Engineer: The target is the phosphotransferase system protein HPr from Eubacteriales.

Target sequence: MKTVRISLNSIDKVKSFVNELVKFPDVDFDLVSGRYVIDAKSIMGIFSLDLSKPIDLNIHADANRMDEILSALTPYIIAE

Starting minibinder: SFDVKEIFPELEEFIDKLIDLEEGKEQLRLFVKNFFKNFSPKYQKEVKKIVEKILKRPREKMPEEIKELLRKIVNQ

Predicted starting complex, target first:
Amino acid sequence: MKTVRISLNSIDKVKSFVNELVKFPDVDFDLVSGRYVIDAKSIMGIFSLDLSKPIDLNIHADANRMDEILSALTPYIIAE
Amino acid sequence: SFDVKEIFPELEEFIDKLIDLEEGKEQLRLFVKNFFKNFSPKYQKEVKKIVEKILKRPREKMPEEIKELLRKIVNQ
């Protein structure tokens, strides 16, 4: 499992983000905001979070797939 | 492309299925809490129409807490 910090502060980012995640149907993704954990592939679940703030994304993938996933998600990942 | 209208049929189904689940109620509370931050006025108008439709739908009994949450979307 790897955790990255992302920004989903517009509806267009949310839409394109979910479209990237569905390319990996066998990988589980969680969004974490404070005490709340939601399925990152659920558009309505995402909109339940405060999107004006950065959010943590947990990626439940094997090391051999992690680079591909992180590359696809680069537009949403923010520097720490 | 992904139209706003494409996500809002799912909102109606989402609310209908989650009213009876405690996890679903919490997710709905959060959705309402963050609604005005997450959606522009254009999208707020469309979601309001869906929520008004849900409030008018005959249902044996919708919990008053859920009605109050949905009314926050409609009245603002």

All structures and binding effects here are computed predictions, not experimental findings.

In the first trial, does changing the binder's aspartate 3 to asparagine, glutamine 27 to aspartate, leucine 30 to isoleucine and lysine 49 to glutamate reduce predicted affinity?

Analyst: Yes, predicted affinity decreases. The binder's Leu30 originally rests against target Tyr36 and Ser48, while its Gln27 grazes the area around target Met44. The variant has no reliable placement, but a charge beside that methionine may be unfavorable. The starting design remains the baseline, which each trial builds on until something beats it.

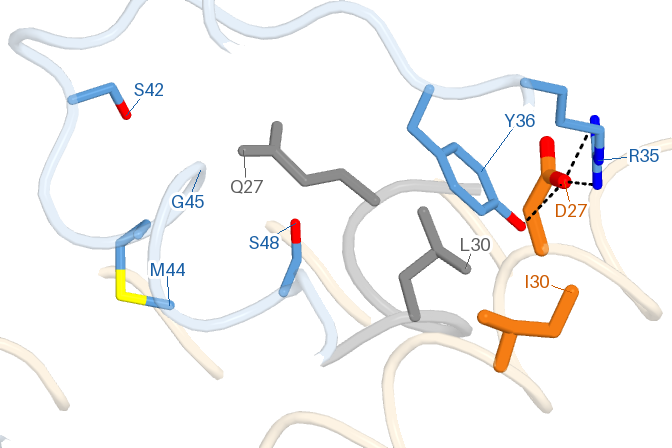
Binder leucine 30 to isoleucine and glutamine 27 to aspartate, old side chains gray and new orange, with target Tyr36, Met44 and Ser48 in blue. Each close-up shows one of several predicted models, with close polar atoms joined by dashes; some don't hold up in repeat predictions, and the text doesn't count them.

Engineer: True or false: changing glutamine 27 to valine, leucine 30 to phenylalanine, lysine 37 to alanine and asparagine 38 to tyrosine makes a weaker predicted binder.

Analyst: True, it is predicted to be weaker, and its pose is uncertain. Binder Lys37 forms a salt bridge with target Asp50, and binder Asn38 hydrogen-bonds to the target backbone at Phe47, Leu49 and Leu51. Alanine has no charge, and tyrosine probably cannot reproduce the small amide's bonds.

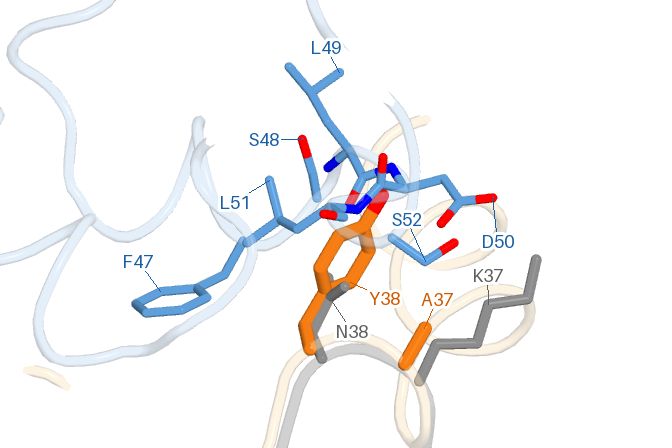
Asparagine 38 to tyrosine and lysine 37 to alanine, overlaid on the baseline pose by target Phe47 through Ser52.

Engineer: Would changing phenylalanine 2 to tyrosine, isoleucine 7 to glutamine, leucine 30 to tyrosine and phenylalanine 31 to tyrosine strengthen the modelled grip?

Analyst: No, the modelled grip weakens greatly. In the baseline, Phe2 meets target Lys15, Ile7 meets target Ile43, and Phe31 covers target Met44, Phe47 and Ser48. The new contacts are unclear, but polar groups may suit this largely greasy surface poorly.

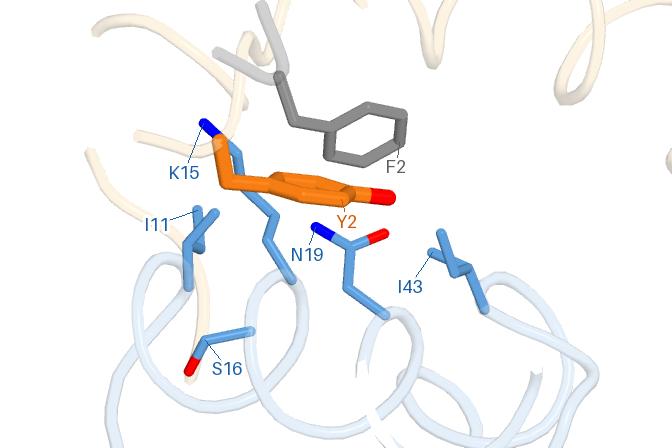
Phenylalanine 2 to tyrosine, overlaid on the baseline pose by target Ile11, Lys15 and Ile43.

Engineer: Does changing phenylalanine 2 to glutamine, aspartate 3 to glutamine, glutamate 26 to valine and phenylalanine 31 to threonine reduce expected affinity?

Analyst: Yes, expected affinity falls, and no dependable pose emerges. The binder's Asp3 and Glu26 only brush the target, so losing the two contacting aromatic rings seems the likelier cause.

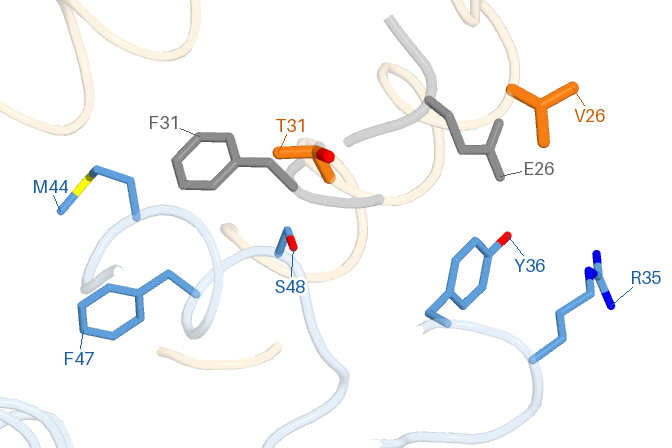
Phenylalanine 31 to threonine and glutamate 26 to valine, with target Tyr36, Met44 and Phe47.

Engineer: True or false: changing phenylalanine 14 to lysine, glutamine 27 to glutamate, leucine 30 to arginine and phenylalanine 39 to methionine weakens predicted binding.

Analyst: True, predicted binding weakens. Binder Phe14 lies against target Met44, and binder Phe39 against target Ile11 and Phe47. Removing those rings while adding charges could erode the hydrophobic contact, though the variant's position is unresolved.

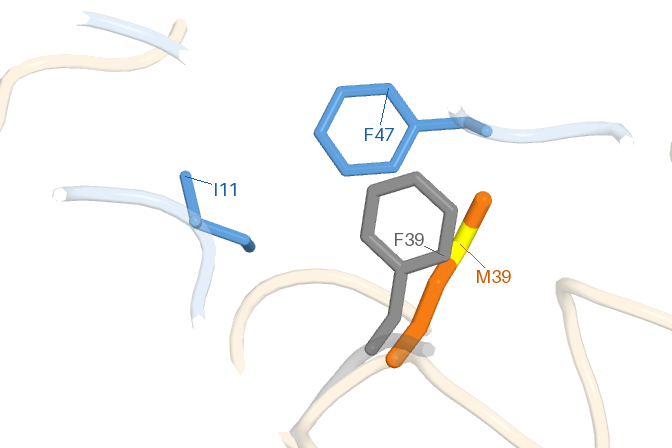
Phenylalanine 39 to methionine, overlaid on the baseline pose by target Ile11 and Phe47.

Engineer: Would changing leucine 30 to histidine, phenylalanine 31 to tyrosine, lysine 37 to arginine and phenylalanine 39 to tyrosine strengthen computed binding?

Analyst: No, computed binding weakens, without a clear pose. Arginine could in principle still pair with target Asp50. Both phenylalanines touch target Phe47, however, and burying hydroxyls there without partners may be costly.

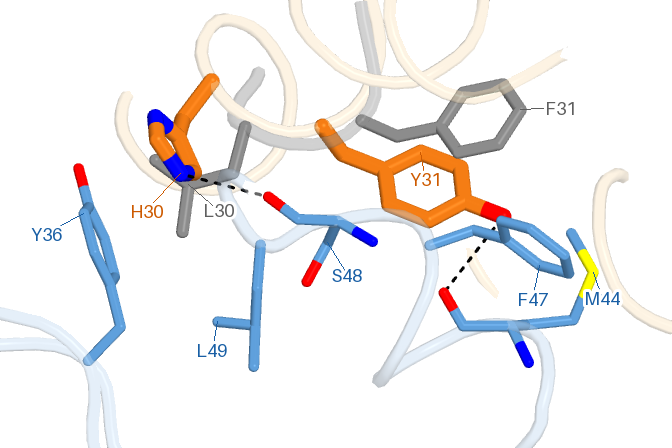
Phenylalanine 31 to tyrosine and leucine 30 to histidine, with target Tyr36, Phe47 and Ser48.

Engineer: Does changing leucine 30 to tryptophan, asparagine 34 to leucine, lysine 37 to asparagine and tyrosine 43 to aspartate reduce predicted affinity?

Analyst: Yes, it is predicted to drop. Binder Asn34 hydrogen-bonds to the backbone of target Ser48, which leucine's side chain cannot do, and the charge facing target Asp50 also disappears. With the new contacts uncertain, no single substitution takes the blame.

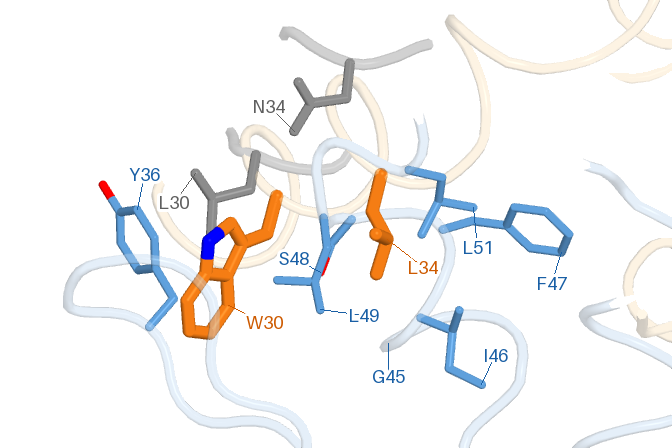
Asparagine 34 to leucine and leucine 30 to tryptophan, overlaid on the baseline pose by target Tyr36 and Ser48.

Engineer: True or false: changing phenylalanine 2 to aspartate, glutamate 26 to tyrosine, glutamine 27 to histidine and leucine 30 to glutamine weakens modelled binding.

Analyst: True, modelled binding is weaker and the placement doubtful. The binder's Phe2 and Leu30 offer nonpolar surfaces to target Lys15 and Tyr36 respectively, which polar replacements probably cover less well.

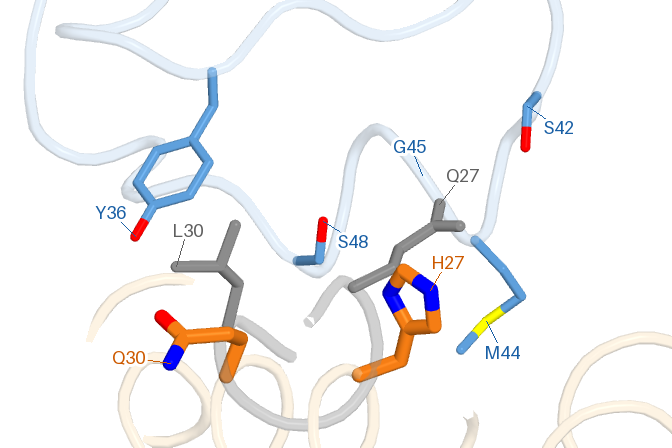
Leucine 30 to glutamine and glutamine 27 to histidine, with target Tyr36, Met44 and Ser48.

Engineer: Would changing phenylalanine 2 to isoleucine, aspartate 3 to arginine, isoleucine 7 to tryptophan and glutamate 26 to aspartate strengthen the predicted grip?

Analyst: No, the predicted grip loosens. Tryptophan may be too bulky where binder Ile7 meets target Ile43, and arginine may repel target Lys15. There is no trustworthy pose to check either idea.

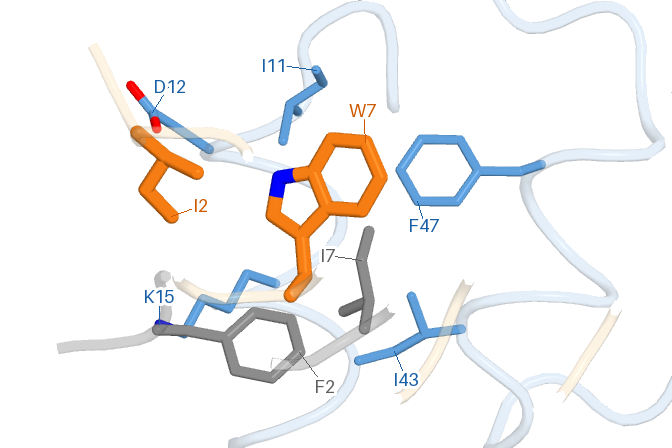
Isoleucine 7 to tryptophan and phenylalanine 2 to isoleucine, with target Lys15, Ile43 and Phe47.

Engineer: Does changing lysine 5 to serine, leucine 18 to glycine, glycine 24 to leucine and glutamate 65 to aspartate reduce computed affinity?

Analyst: No, computed affinity increases, and all four enter the baseline. None of these positions had a steady target contact, and now only Leu24 grazes target Met44. Elsewhere, binder Phe2 gains contact with target Phe47, Ile7 reaches target Met44, and Glu10 hydrogen-bonds to target Ser42, while binder Leu11 and Phe31 lose their packing against that methionine.

Leucine favors a helix more than glycine does, so it may steady the second helix while Gly18 relaxes the preceding loop. The benefit looks indirect, and its source is not isolated.

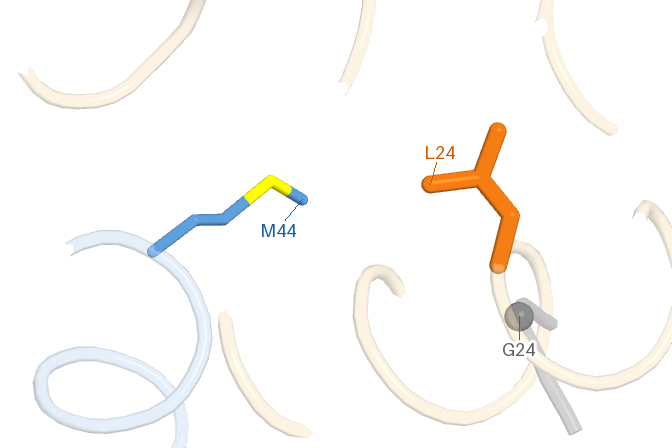
Glycine 24 to leucine, with target Met44.

Engineer: True or false: changing valine 4 to leucine, phenylalanine 14 to lysine, aspartate 20 to glycine and tyrosine 43 to aspartate weakens predicted binding.

Analyst: False, it is predicted to bind far more strongly, and becomes the baseline. The longer Leu4 reaches target Ile11, and binder Leu11 regains target Met44. Binder Asp43 touches target Ile11 as the tyrosine did, while positions 14 and 20 have no steady contact on either side of this change. These modest gains do not fully explain so large an effect. Lys14 and Asp43 also appear in earlier losing binders, so a losing group need not condemn each member.

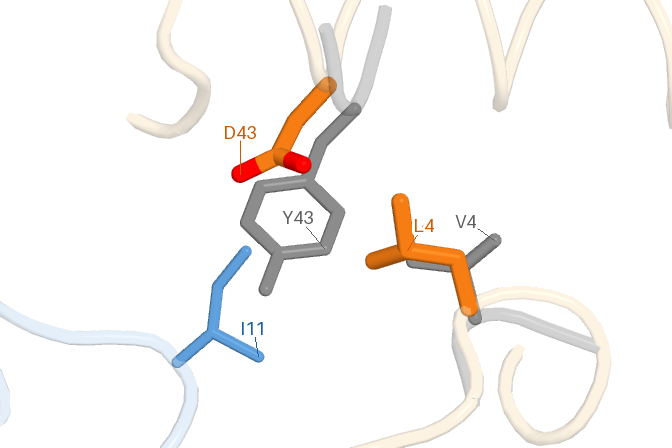
Tyrosine 43 to aspartate and valine 4 to leucine, with target Ile11.

Engineer: Would changing glutamate 10 to histidine, leucine 11 to phenylalanine, glutamate 26 to aspartate and asparagine 38 to aspartate strengthen modelled binding?

Analyst: No, modelled binding weakens sharply, with no settled pose. Aspartate matches binder Asn38 in size but cannot donate hydrogen bonds to the target's backbone carbonyls. The bond from binder Glu10 to target Ser42 may suffer too.

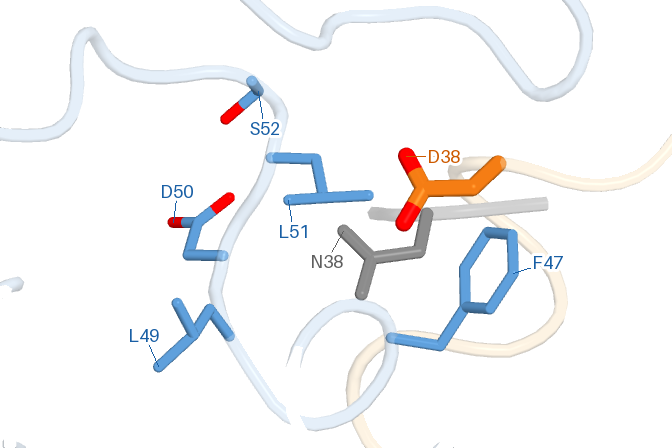
Asparagine 38 to aspartate, with target Phe47, Leu49, Asp50 and Leu51.

Engineer: Does changing glutamate 6 to proline, glutamine 27 to glutamate, asparagine 34 to glutamine and serine 40 to glycine reduce expected affinity?

Analyst: Yes, expected affinity falls steeply. In this baseline, Glu6 forms a salt bridge with target Lys15, and Gln27 sits against target Met44 and Gly45. Proline removes that charge and may distort the first helix, while binder Gln34 may be too long for the bond to target Ser48. The resulting arrangement is uncertain.

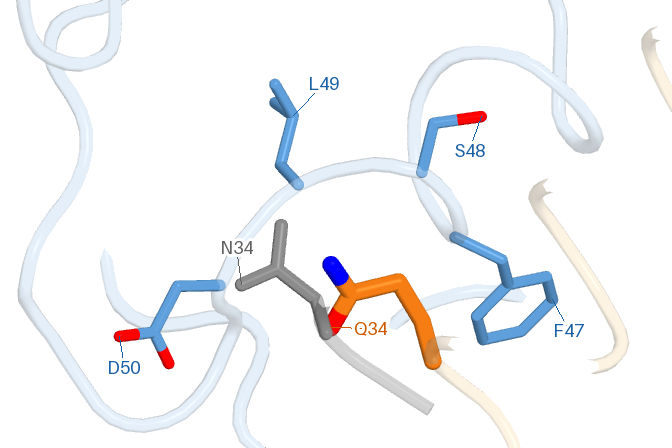
Asparagine 34 to glutamine, with target Phe47 through Asp50.

Engineer: True or false: changing lysine 17 to glutamate, glutamine 27 to aspartate, leucine 30 to isoleucine and aspartate 65 to lysine weakens computed binding.

Analyst: True, computed binding is much weaker, and the binder cannot be placed reliably. Of these positions, only 27 and 30 contact the target in the baseline. The same pair of substitutions loses in the first trial, suggesting that the acid, isoleucine's branching near the backbone, or both fit poorly.

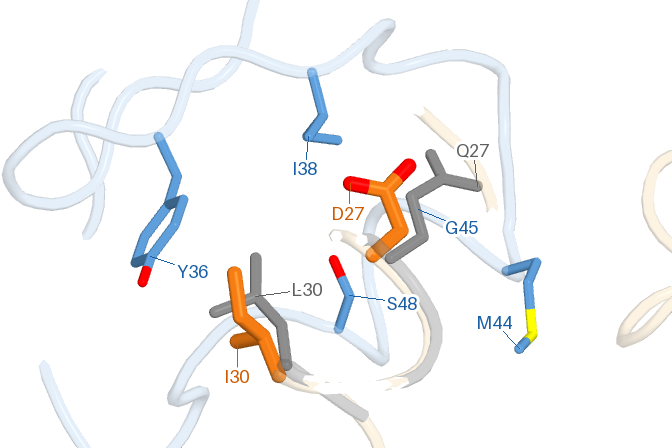
Leucine 30 to isoleucine and glutamine 27 to aspartate, with target Tyr36, Met44 and Gly45.

Engineer: Would changing phenylalanine 2 to isoleucine, leucine 28 to methionine, asparagine 34 to phenylalanine and aspartate 43 to arginine strengthen the predicted grip?

Analyst: No, the predicted grip is far weaker and its geometry unclear. Binder Phe2 now spans target Ile11, Lys15 and Phe47, which isoleucine may be too small to do. A phenyl ring at binder position 34 also cannot hydrogen-bond to target Ser48 as the amide does.

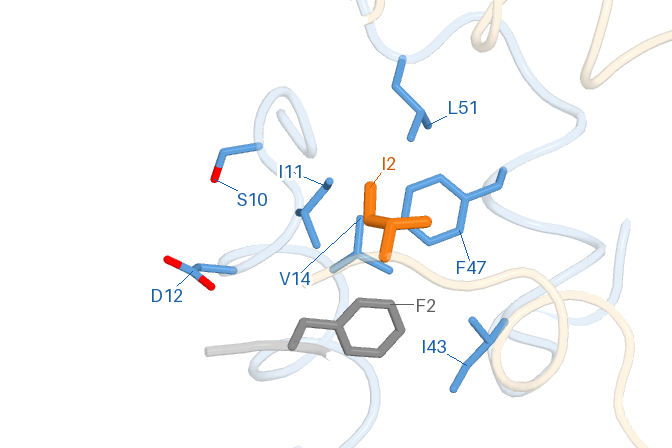
Phenylalanine 2 to isoleucine, overlaid on the baseline pose by target Ile11 and Phe47.

Engineer: Does changing leucine 11 to glutamate, glutamine 27 to tryptophan, leucine 30 to isoleucine and asparagine 34 to threonine reduce modelled affinity?

Analyst: Yes, modelled affinity drops greatly. The binder's Leu11 and Gln27 both touch target Met44, so a charge at one and a large ring at the other could disrupt that fit. No convincing pose shows what replaces it.

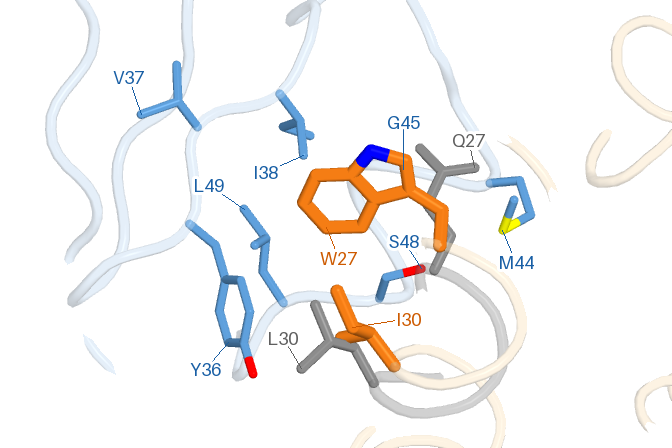
Glutamine 27 to tryptophan and leucine 30 to isoleucine, with target Tyr36, Met44 and Gly45.

Engineer: True or false: changing glutamate 6 to aspartate, glutamate 10 to aspartate, glutamate 26 to threonine and phenylalanine 39 to tyrosine weakens predicted binding.

Analyst: True, predicted binding is far weaker, with the new contacts unresolved. The shorter acids keep their charge but may fall short of target Lys15 and Ser42. Tyrosine also adds a hydroxyl to a ring that faces the target's nonpolar Ile11 and Phe47.

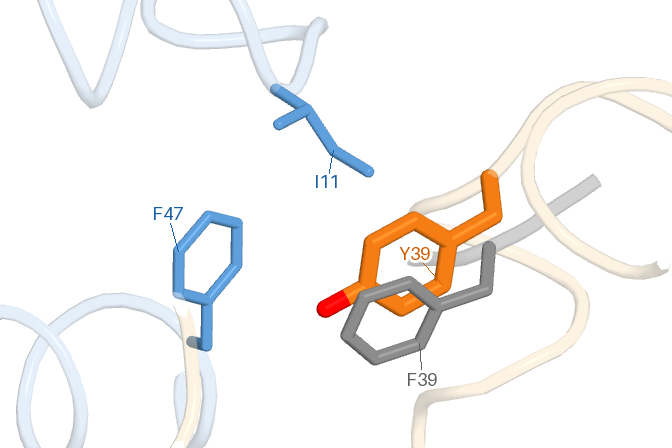
Phenylalanine 39 to tyrosine, with target Ile11 and Phe47.

Engineer: Would changing leucine 4 to valine, isoleucine 19 to glutamate, glutamate 23 to lysine and phenylalanine 36 to lysine strengthen computed binding?

Analyst: No, computed binding stays roughly level, and the baseline is kept. Val4 only skims target Ile11, and the other three positions make no steady contact before or after. Binder Phe31 and Lys37 lose packing against target Ser48 and Asp50 respectively. This tolerance suggests that Leu4 alone does not account for the earlier large gain.

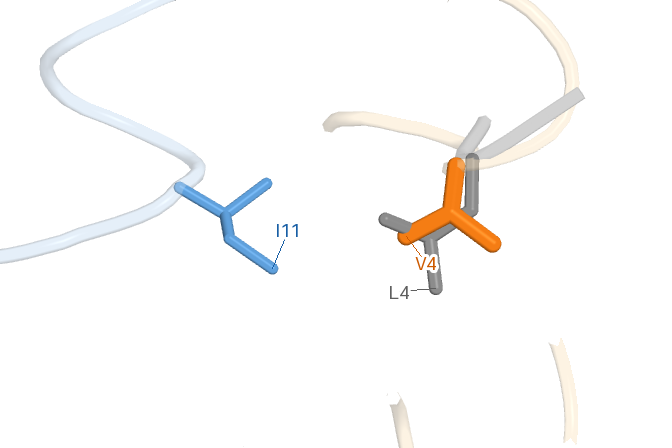
Leucine 4 to valine, with target Ile11.

Engineer: Does changing leucine 4 to phenylalanine, glutamine 27 to tyrosine, leucine 30 to aspartate and aspartate 43 to tyrosine reduce predicted affinity?

Analyst: Yes, predicted affinity decreases sharply, although most contacts persist. Binder Phe4 and Tyr43 still meet target Ile11, and Tyr27 adds target Ile38, while binder Ile7 loses target Met44. Binder Asp30 lies against target Tyr36 and Ser48 as leucine did. Contacts alone explain little here, but partly burying that charge may be costly.

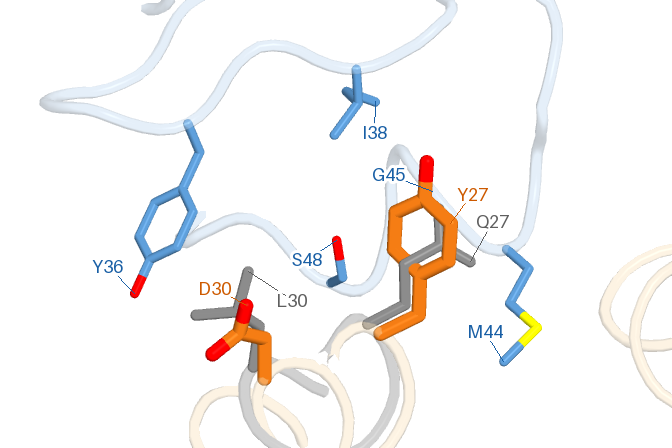
Glutamine 27 to tyrosine and leucine 30 to aspartate, with target Tyr36, Ile38, Met44 and Ser48.

Engineer: Which design is best overall?

Analyst: The current baseline, predicted to bind far better than the start, with a confidently modelled interface. It carries lysine 5 to serine, leucine 18 to glycine, glycine 24 to leucine and glutamate 65 to aspartate, then valine 4 to leucine, phenylalanine 14 to lysine, aspartate 20 to glycine and tyrosine 43 to aspartate.

Its sequence is: SFDLSEIFPELEEKIDKGIGLEELKEQLRLFVKNFFKNFSPKDQKEVKKIVEKILKRPREKMPEDIKELLRKIVNQ

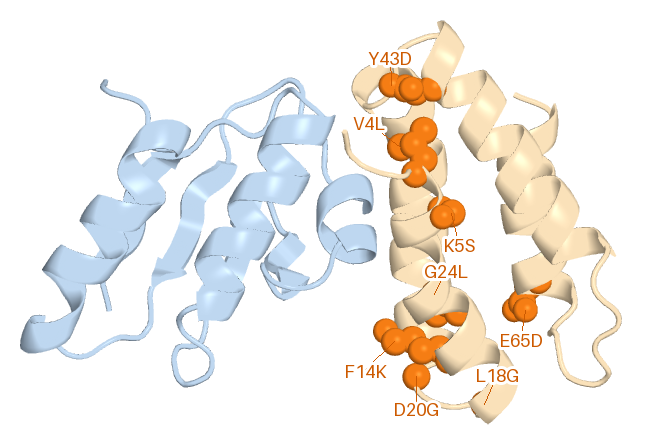
The final complex, target pale blue and binder pale orange, with side chains that differ from the start as orange spheres.

Engineer: What does this target want from a binder?

Analyst: The predictions favor nonpolar cover for target Ile11, Met44 and Phe47. The binder supplies phenylalanines at 2, 31 and 39 and aliphatic side chains at 4, 7, 11, 24 and 28, with neutral Gln27 over target Met44 and Gly45, and Leu30 against target Tyr36. Around that patch, they favor binder Asn34 and Asn38 for bonds to the target backbone, Lys37 for target Asp50, and glutamates at 6 and 10 to reach target Lys15 and Ser42.

They disfavor variants with acids at binder positions 27 or 30, hydroxyls on the contacting phenylalanines, shortened glutamates, or either asparagine replaced. Because the substitutions come in groups, each preference remains an inference.